Scientist: The residue that stands out on this target is a lysine. It sits on a helix, and an unusual number of the binder's side chains gather around it. The target is a helicase-associated domain-containing protein from Prevotella, and the sequence here may be only one domain of it. The binder is a nanobody, and both chains are numbered sequentially from their first residue, not by an antibody scheme.

Target sequence: MAEKKSRAEAWQDKYDALCAYVKVHRQFPDKKKEESRGLLNWWKYNKKRIKQGKMDQRRIEMLQKLSDMRDEAYIKF

Starting nanobody: QVQLVETGGGLVQPGGSLRLSCTASGFTSNVNYATWYRQAPGKQRELVAVIMLRSGNTNYTDSVRGRFTISRDNTKNMVYLQMNSLKPEDTAVYYCNVDDSESWGQGTQVTVSS

The predicted pose of the binder on its target:
Amino acid sequence: MAEKKSRAEAWQDKYDALCAYVKVHRQFPDKKKEESRGLLNWWKYNKKRIKQGKMDQRRIEMLQKLSDMRDEAYIKF
Amino acid sequence: QVQLVETGGGLVQPGGSLRLSCTASGFTSNVNYATWYRQAPGKQRELVAVIMLRSGNTNYTDSVRGRFTISRDNTKNMVYLQMNSLKPEDTAVYYCNVDDSESWGQGTQVTVSS
Repeated sequence: MAEKKSRAEAWQDKYDALCAYVKVHRQFPDKKKEESRGLLNWWKYNKKRIKQGKMDQRRIEMLQKLSDMRDEAYIKF
Repeated sequence: QVQLVETGGGLVQPGGSLRLSCTASGFTSNVNYATWYRQAPGKQRELVAVIMLRSGNTNYTDSVRGRFTISRDNTKNMVYLQMNSLKPEDTAVYYCNVDDSESWGQGTQVTVSS
């Protein structure tokens, strides 16, 4: 039986996938690709939670570090 | 103090394989990812591959995708780069890093020539 993944583990999995991509490519994945839309929606969801004051400081810092890996020319949000 | 030691380089013919190893020490706490870089003569150091140490998620530059595999052994603080189907263009000094620390090892030379 596959072990049910916690919400914290699911969050971290999305972070890891996006981080690995951005570290190599220095930009977010192409929104036209099916596999990328989930990661981009996840990113936008987290940004919304930050604006709502619903995110802890540790995750805010992790997301900022991820964003800083991008070339500035590709940062749109 | 962070210390990085790369081993496993050598001279190999095109189409051959090599496995590089990286030993990392001196990190104070949670490390997030490991990377391999390479630097060919007269070129800037370039990223080759990344692995997220918790999940094992990887990514590669297009030039090595499908030929190189980054992996890790968290119990030994080891990171590896399996290089298959080597080409002369892969000739470089290879360096590992963890969380892109300011420290660098001496690297390990990989030479692919016929």

What does the starting design do at that lysine?

Colleague: The lysine is the target's Lys23. In the model, the binder's Tyr33 and Thr35 from CDR1, Leu47 from the framework and Val50 from CDR2 all pack against it. Tyr37 in the framework hydrogen-bonds to it, and Asp100 in CDR3 pairs with its positive charge. The rest of the site is also helical. At one end are two acids, Asp13 and Asp16, which Arg54 in CDR2 engages through salt bridges. Between the acids and the lysine lies a smoother stretch with Ala17, Cys19 and Ala20, where the binder's Met52 rests. Every structure here, and every gain, loss or tie, is a computer's estimate and not a measurement.

Scientist: Start in CDR2, near the acids. Ser55 hydrogen-bonds to the target's Asp16 and packs against it. What does serine 55 to asparagine do?

Colleague: Predicted affinity falls, so the starting design remains the best design so far. Asn55 gives up both contacts with Asp16 and hydrogen-bonds to the neighboring Asp13 instead. Elsewhere, the binder's Tyr33 no longer packs on Met69. Asparagine is still polar but larger than serine, so it may not fit as closely against Asp16.

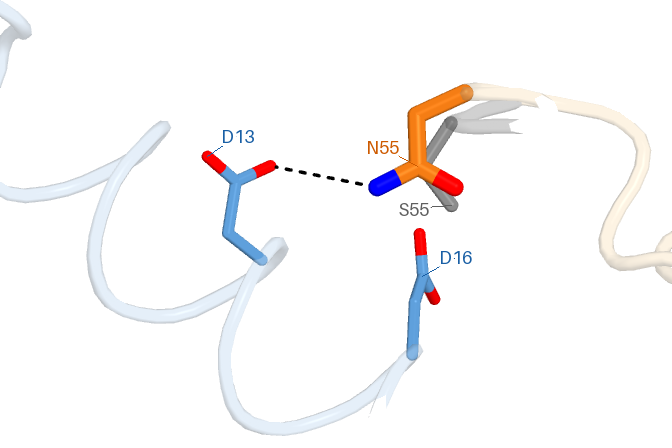
Serine 55 to asparagine, with the target's Asp13 and Asp16; the old side chain is gray, the new one orange and the target's residues blue. Throughout, dashed lines are the polar contacts of just the one model drawn; some don't hold up in repeat predictions, and the text doesn't count them.

Scientist: Next door is Arg54, which holds both acids and also hydrogen-bonds to the backbone of the target's Gln12. The mutation is arginine 54 to glycine.

Colleague: It is disfavored by the calculation, and the starting design stays in place. Glycine has no side chain, so the salt bridges to Asp13 and Asp16 and the contacts with Gln12 all go. Some contacts appear elsewhere: the binder's Asn57 packs on Ala17, and its Arg65 hydrogen-bonds to His25. Losing a positive charge that faces two acids is the likely cost.

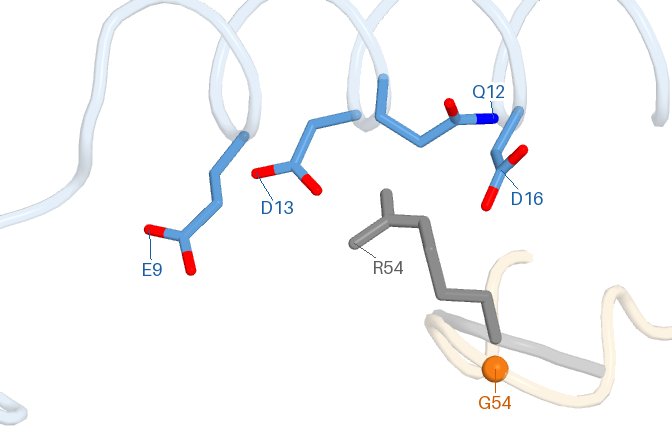
Arginine 54 to glycine, with the target's Glu9, Gln12, Asp13 and Asp16.

Scientist: Now CDR1. Tyr33 packs on the target's Lys23 and Met69. What about tyrosine 33 to glycine?

Colleague: This one is a poorer predicted binder, and it is not carried forward. Gly33 touches nothing steadily, and the effects spread: Tyr37 loses its hydrogen bond to Lys23, Met52 its packing on Ala20, and Arg54 its bond to the backbone of Gln12. The same two new contacts appear, from the binder's Asn57 and Arg65. The missing ring probably leaves a gap beside Lys23 and Met69.

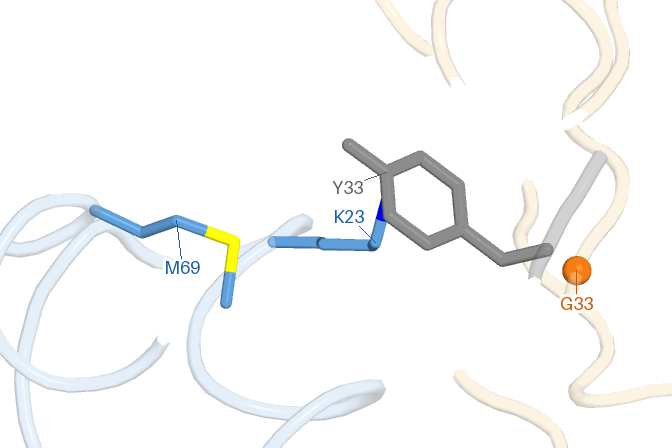
Tyrosine 33 to glycine, with the target's Lys23 and Met69.

Scientist: Met52, in CDR2, lies over Asp16, Cys19 and Ala20 of the target. Take methionine 52 to asparagine.

Colleague: Predicted affinity drops sharply, and the starting design is still the one to beat. The model can't place Asn52 with any certainty, so its new contacts can't be described. A reasonable inference is that a shorter, polar side chain is a poor substitute for methionine over Cys19 and Ala20.

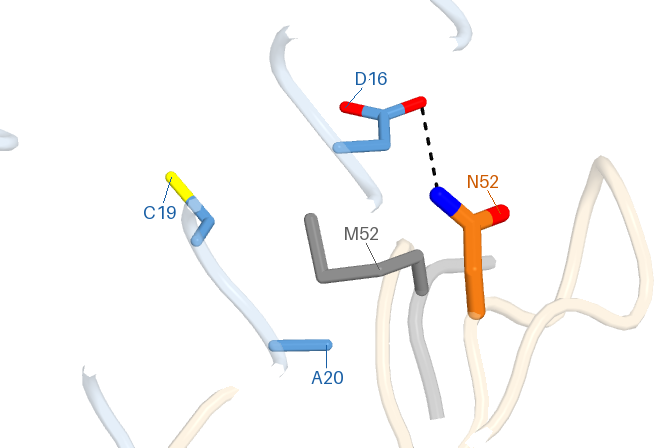
Methionine 52 to asparagine, with the target's Asp16, Cys19 and Ala20.

Scientist: Back to position 54, this time with a side chain that has bulk but no charge: arginine 54 to leucine.

Colleague: That is predicted to impair binding, so the starting sequence is kept again. Leu54 makes only a glancing contact with Asp16, and the salt bridges and the Gln12 contacts are gone. Leucine is nonpolar, and it likely has little to offer a pair of acids.

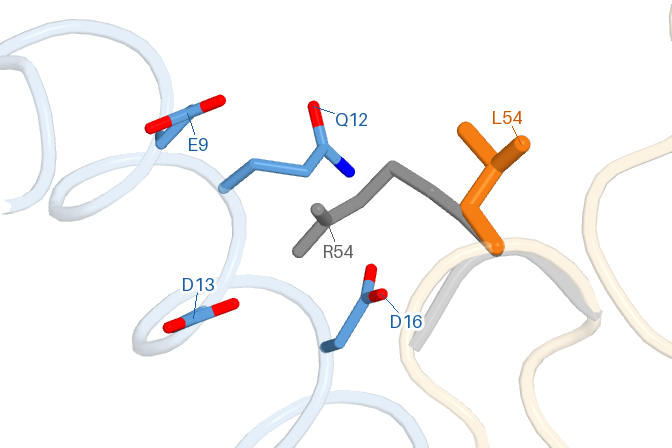
Arginine 54 to leucine, with the target's Glu9, Gln12, Asp13 and Asp16.

Scientist: Two residues along from Ser55 is Asn57, still in CDR2. In the starting design it only grazes the target's Asp13, Asp16, Ala17 and Ala20. The mutation is asparagine 57 to isoleucine.

Colleague: Predicted affinity rises, and this becomes the best design so far. Ile57 now packs firmly on Asp13, Asp16 and Ala17, where asparagine made only weak contact. The gain probably comes from a bulkier, nonpolar side chain covering Ala17 and its surroundings.

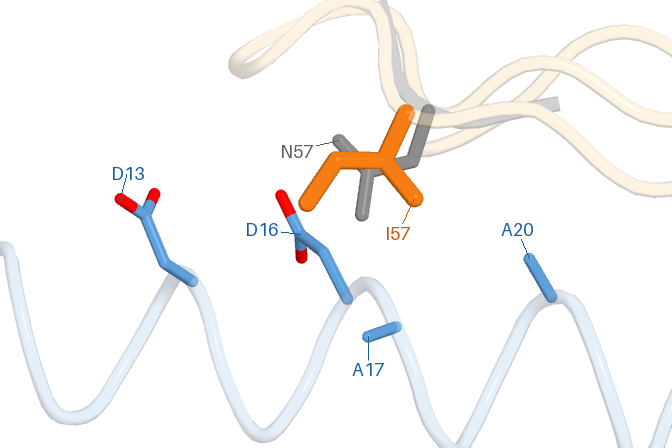
Asparagine 57 to isoleucine, with the target's Asp13, Asp16, Ala17 and Ala20.

Scientist: With Ile57 in place, go back to position 55, where serine still holds Asp16. What about serine 55 to phenylalanine?

Colleague: The calculation disfavors it strongly, and the Ile57 design stands. Phe55 has no reliable position in the model, so only the loss is clear: serine's hydrogen bond to Asp16. A large nonpolar ring is probably a bad match for a spot beside two acids.

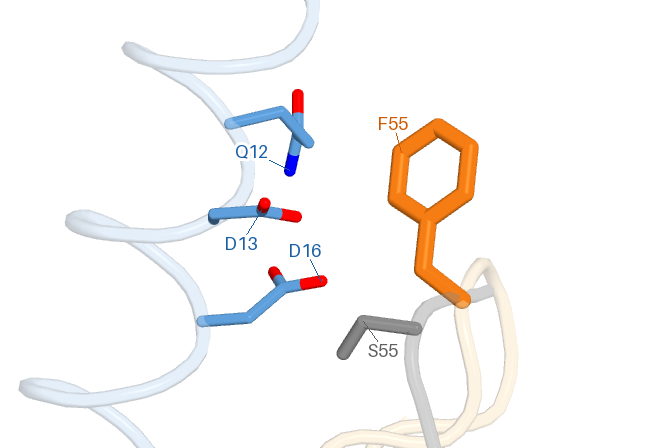
Serine 55 to phenylalanine, with the target's Gln12, Asp13 and Asp16.

Scientist: And a flexible nonpolar side chain at the same place, serine 55 to methionine?

Colleague: It is expected to hurt binding badly, and the best design so far doesn't change. Met55 only skims Asp13 and Asp16, and the hydrogen bond to Asp16 is lost. As with phenylalanine, the likely problem is replacing a small hydroxyl with a larger nonpolar group.

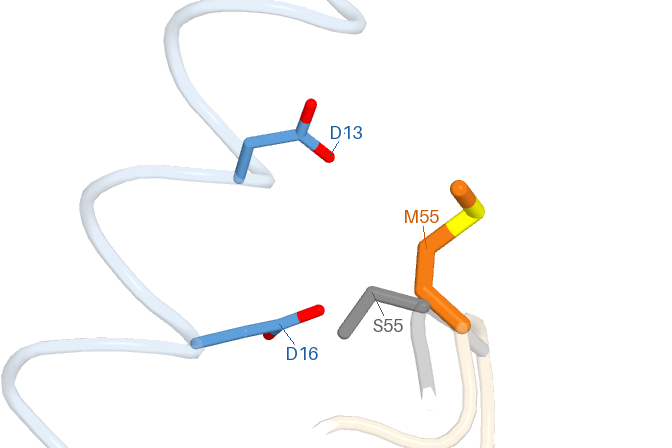
Serine 55 to methionine, with the target's Asp13 and Asp16.

Scientist: Asn59 is at the far end of CDR2. In the Ile57 design it packs on the target's Ala20, Tyr21 and Val24. Try asparagine 59 to threonine.

Colleague: Threonine makes a poorer predicted binder here, so asparagine stays. Thr59 still packs on Ala20 and Val24 and even gains a hydrogen bond to the backbone of Ala20. But it no longer touches Tyr21, and Arg54 loses its bond to the backbone of Gln12. Threonine is shorter, which may be why it misses Tyr21.

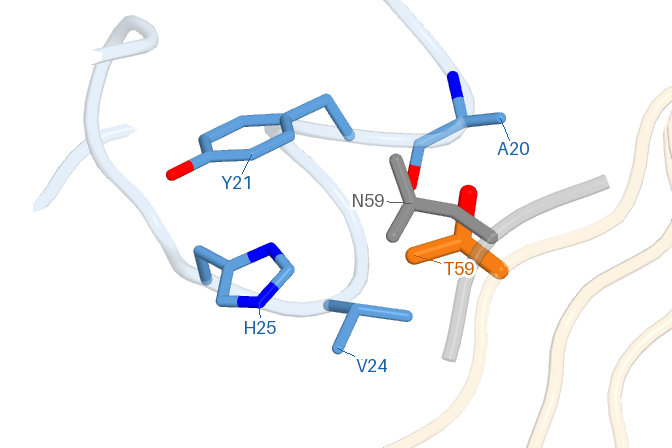
Asparagine 59 to threonine, with the target's Ala20, Tyr21, Val24 and His25.

Scientist: What if the side chain there is nonpolar and longer than threonine: asparagine 59 to leucine?

Colleague: Predicted affinity falls a long way, and the Ile57 design remains the reference. Leu59 keeps Tyr21 and Val24 but loses Ala20. Meanwhile the binder's Asn32 starts to pack on Tyr15, and the backbone of its Asp99 hydrogen-bonds to Lys65. The contacts don't account for so large a drop.

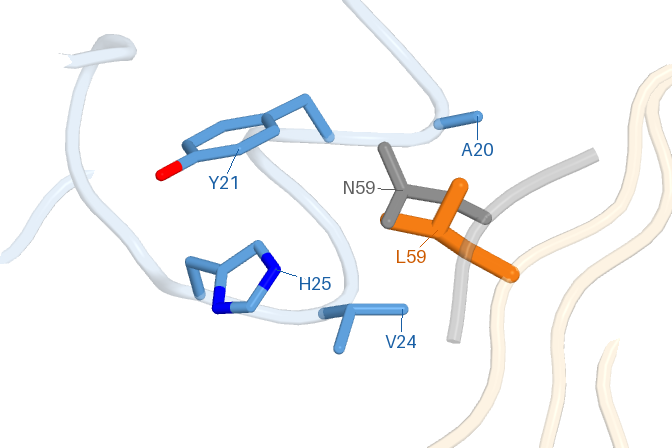
Asparagine 59 to leucine, with the target's Ala20, Tyr21, Val24 and His25.

Scientist: Position 54 again, now in the Ile57 design: arginine 54 to proline.

Colleague: The calculation sees almost no difference, so arginine is kept. That is surprising, because Pro54 packs on Gln12 but has no charge to pair with Asp13 and Asp16. One new contact may offset part of the loss: the backbone of the binder's Ser55 hydrogen-bonds to Asp16. Glycine and leucine were tried before Ile57 was present, so the comparison with them isn't clean.

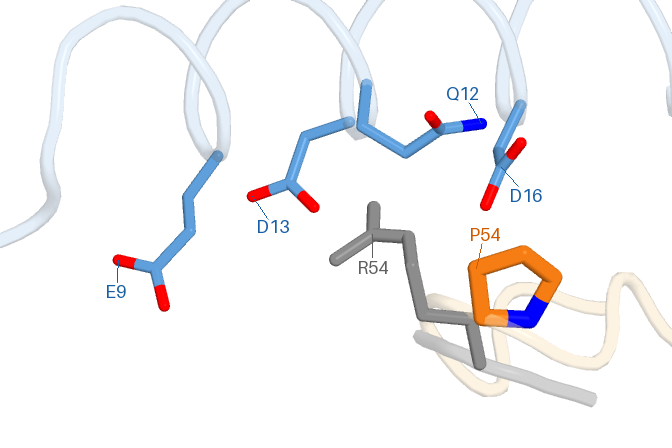
Arginine 54 to proline, with the target's Glu9, Gln12, Asp13 and Asp16.

Scientist: Tyrosine 33 to phenylalanine removes only the hydroxyl and leaves the ring. How does that fare?

Colleague: Predicted affinity is essentially unchanged, and the best design so far keeps its tyrosine. Phe33 still packs on Lys23, though its contact with Met69 is gone. Set beside the glycine result, this suggests that the ring matters more than the hydroxyl.

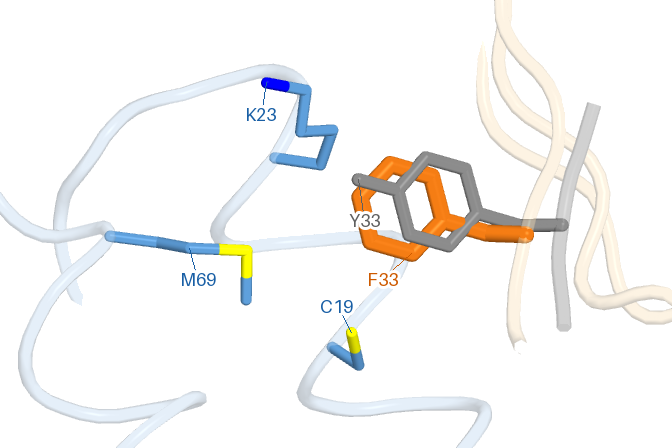
Tyrosine 33 to phenylalanine, with the target's Cys19, Lys23 and Met69.

Scientist: Its neighbor Asn32, also in CDR1, has no steady contact with the target. The mutation is asparagine 32 to tryptophan.

Colleague: It is predicted to improve binding, and the design with Trp32 and Ile57 together becomes the best so far. Trp32 packs on four target residues, Tyr15, Cys19, Lys65 and Met69, where asparagine held none. A broad aromatic side chain can plausibly cover a surface that asparagine leaves open.

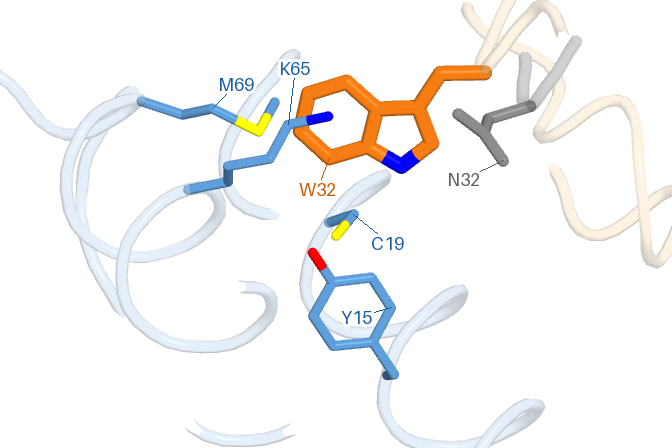
Asparagine 32 to tryptophan, with the target's Tyr15, Cys19, Lys65 and Met69.

Scientist: In that new background, take serine 55 to threonine, which keeps a hydroxyl and adds a little bulk.

Colleague: The prediction hardly moves, so serine stays. Thr55 makes the same hydrogen bond to Asp16 and packs on it in the same way, which fits the two being so alike. Yet Arg54 loses its salt bridges to both acids and its bond to the backbone of Gln12, and the contacts don't explain why that costs so little.

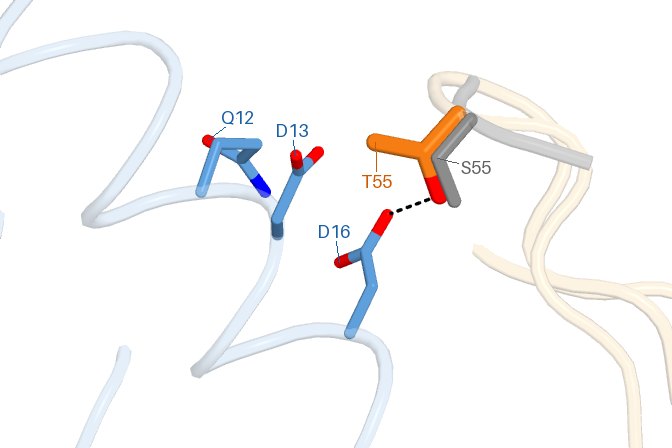
Serine 55 to threonine, with the target's Gln12, Asp13 and Asp16.

Scientist: At position 59, asparagine now packs on Ala20 and Val24. Does asparagine 59 to isoleucine suit it?

Colleague: No, it is a much poorer predicted binder, and the Trp32 and Ile57 design carries on. The model is unsure where Ile59 sits, so the contacts give no detailed reason. A branched, nonpolar side chain may simply not fit where asparagine does.

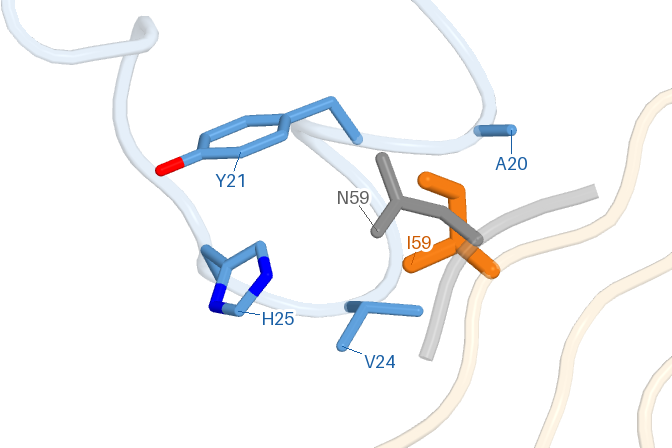
Asparagine 59 to isoleucine, with the target's Ala20, Tyr21, Val24 and His25.

Scientist: How much of the tryptophan is needed at position 32? Consider tryptophan 32 to phenylalanine.

Colleague: Predicted affinity falls, and tryptophan is retained. Phe32 only brushes Lys65 and loses its hold on Tyr15, Cys19 and Met69. It is aromatic too, but its ring is smaller, and it probably can't cover the same area.

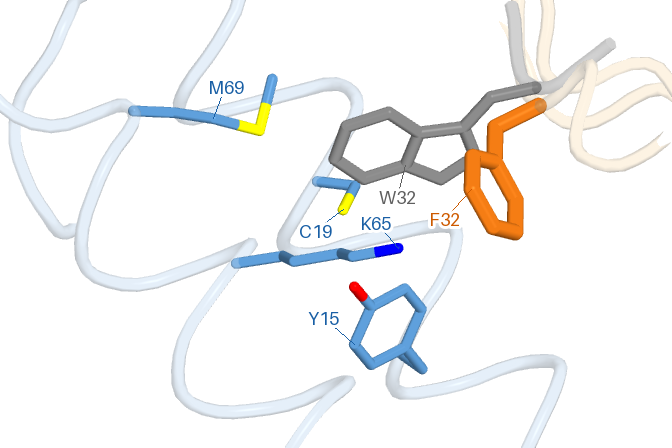
Tryptophan 32 to phenylalanine, with the target's Tyr15, Cys19, Lys65 and Met69.

Scientist: Glu102 is in CDR3 and has no steady contact with the target. What does glutamate 102 to serine do?

Colleague: Nothing appreciable, according to the calculation, and the best design so far keeps its glutamate. Ser102 doesn't touch the target either. A position that faces no target residue probably has little direct influence on binding.

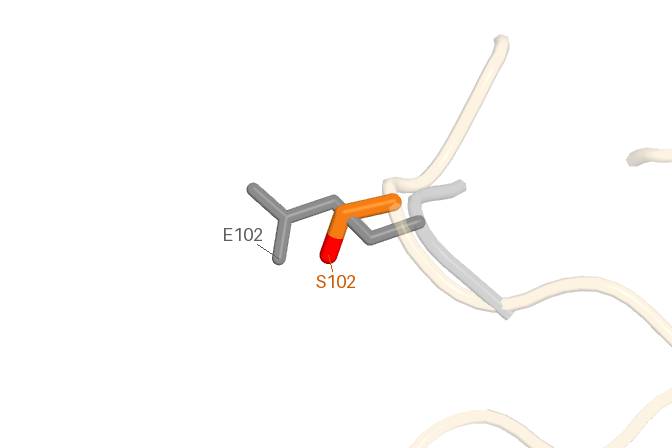
Glutamate 102 to serine, with no target residue close enough to be drawn.

Scientist: Position 59 once more, with a large aromatic side chain: asparagine 59 to tyrosine.

Colleague: That is heavily disfavored by the calculation, so asparagine holds its place. Tyr59 can't be positioned reliably in the model, which leaves its contacts unknown. Its size is a plausible problem, since asparagine already sits directly against Ala20 and Val24.

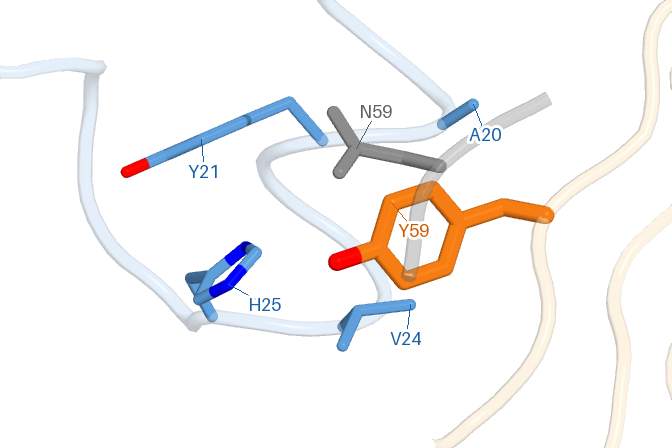
Asparagine 59 to tyrosine, with the target's Ala20, Tyr21, Val24 and His25.

Scientist: And methionine 52 to tryptophan, over Asp16, Cys19 and Ala20?

Colleague: It is expected to hurt binding a great deal, and the best design so far is unchanged. Trp52 packs on the same three target residues as methionine, so the damage shows up elsewhere: Trp32 loses Cys19, Lys65 and Met69. The larger side chain may be crowding out its neighbor.

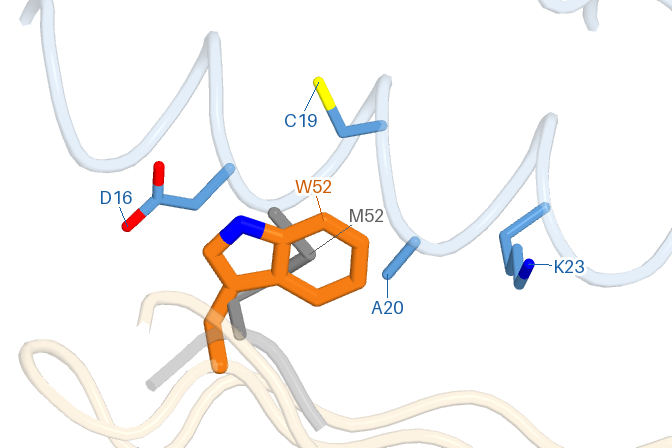
Methionine 52 to tryptophan, with the target's Asp16, Cys19, Ala20 and Lys23.

Scientist: Which design is the overall best, then?

Colleague: It is the one that carries asparagine 57 to isoleucine and asparagine 32 to tryptophan. It is a far better predicted binder than the starting design, though confidence in its modelled interface is only moderate.

Final nanobody: QVQLVETGGGLVQPGGSLRLSCTASGFTSNVWYATWYRQAPGKQRELVAVIMLRSGITNYTDSVRGRFTISRDNTKNMVYLQMNSLKPEDTAVYYCNVDDSESWGQGTQVTVSS

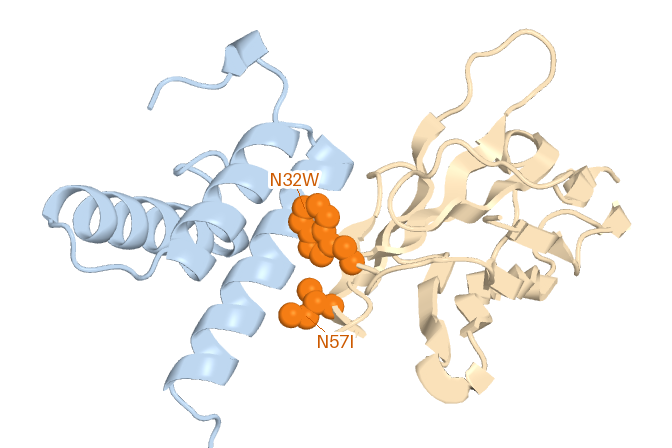
The whole final complex, with the target in pale blue, the binder in pale orange and the side chains that differ from the start as orange spheres.

Scientist: What does this target want from a binder?

Colleague: The predictions favor a broad aromatic at position 32, to cover Tyr15, Cys19, Lys65 and Met69. Tryptophan does this, and phenylalanine falls short. At position 33 they favor an aromatic ring beside Lys23, with or without the hydroxyl, and glycine is to be avoided. Position 57 gains from a nonpolar side chain against Ala17 and the nearby acids, although isoleucine is the only replacement tried.

Position 55 wants something small with a hydroxyl facing Asp16. Serine and threonine come out level, while asparagine, phenylalanine and methionine all lose. Methionine suits position 52, where both a shorter polar side chain and a bulky aromatic are strongly disfavored. Asparagine is best at position 59: threonine, leucine, isoleucine and tyrosine all do worse, for reasons the contacts only partly show.

Position 54 is less settled. Arginine's positive charge suits Asp13 and Asp16, and glycine and leucine are poorer there, yet proline is about level once Ile57 is present. Around Lys23, the modelled contacts point to keeping Asp100 for its charge, Tyr37 for its hydrogen bond, and Thr35, Leu47 and Val50 for packing, but no mutation tests those five.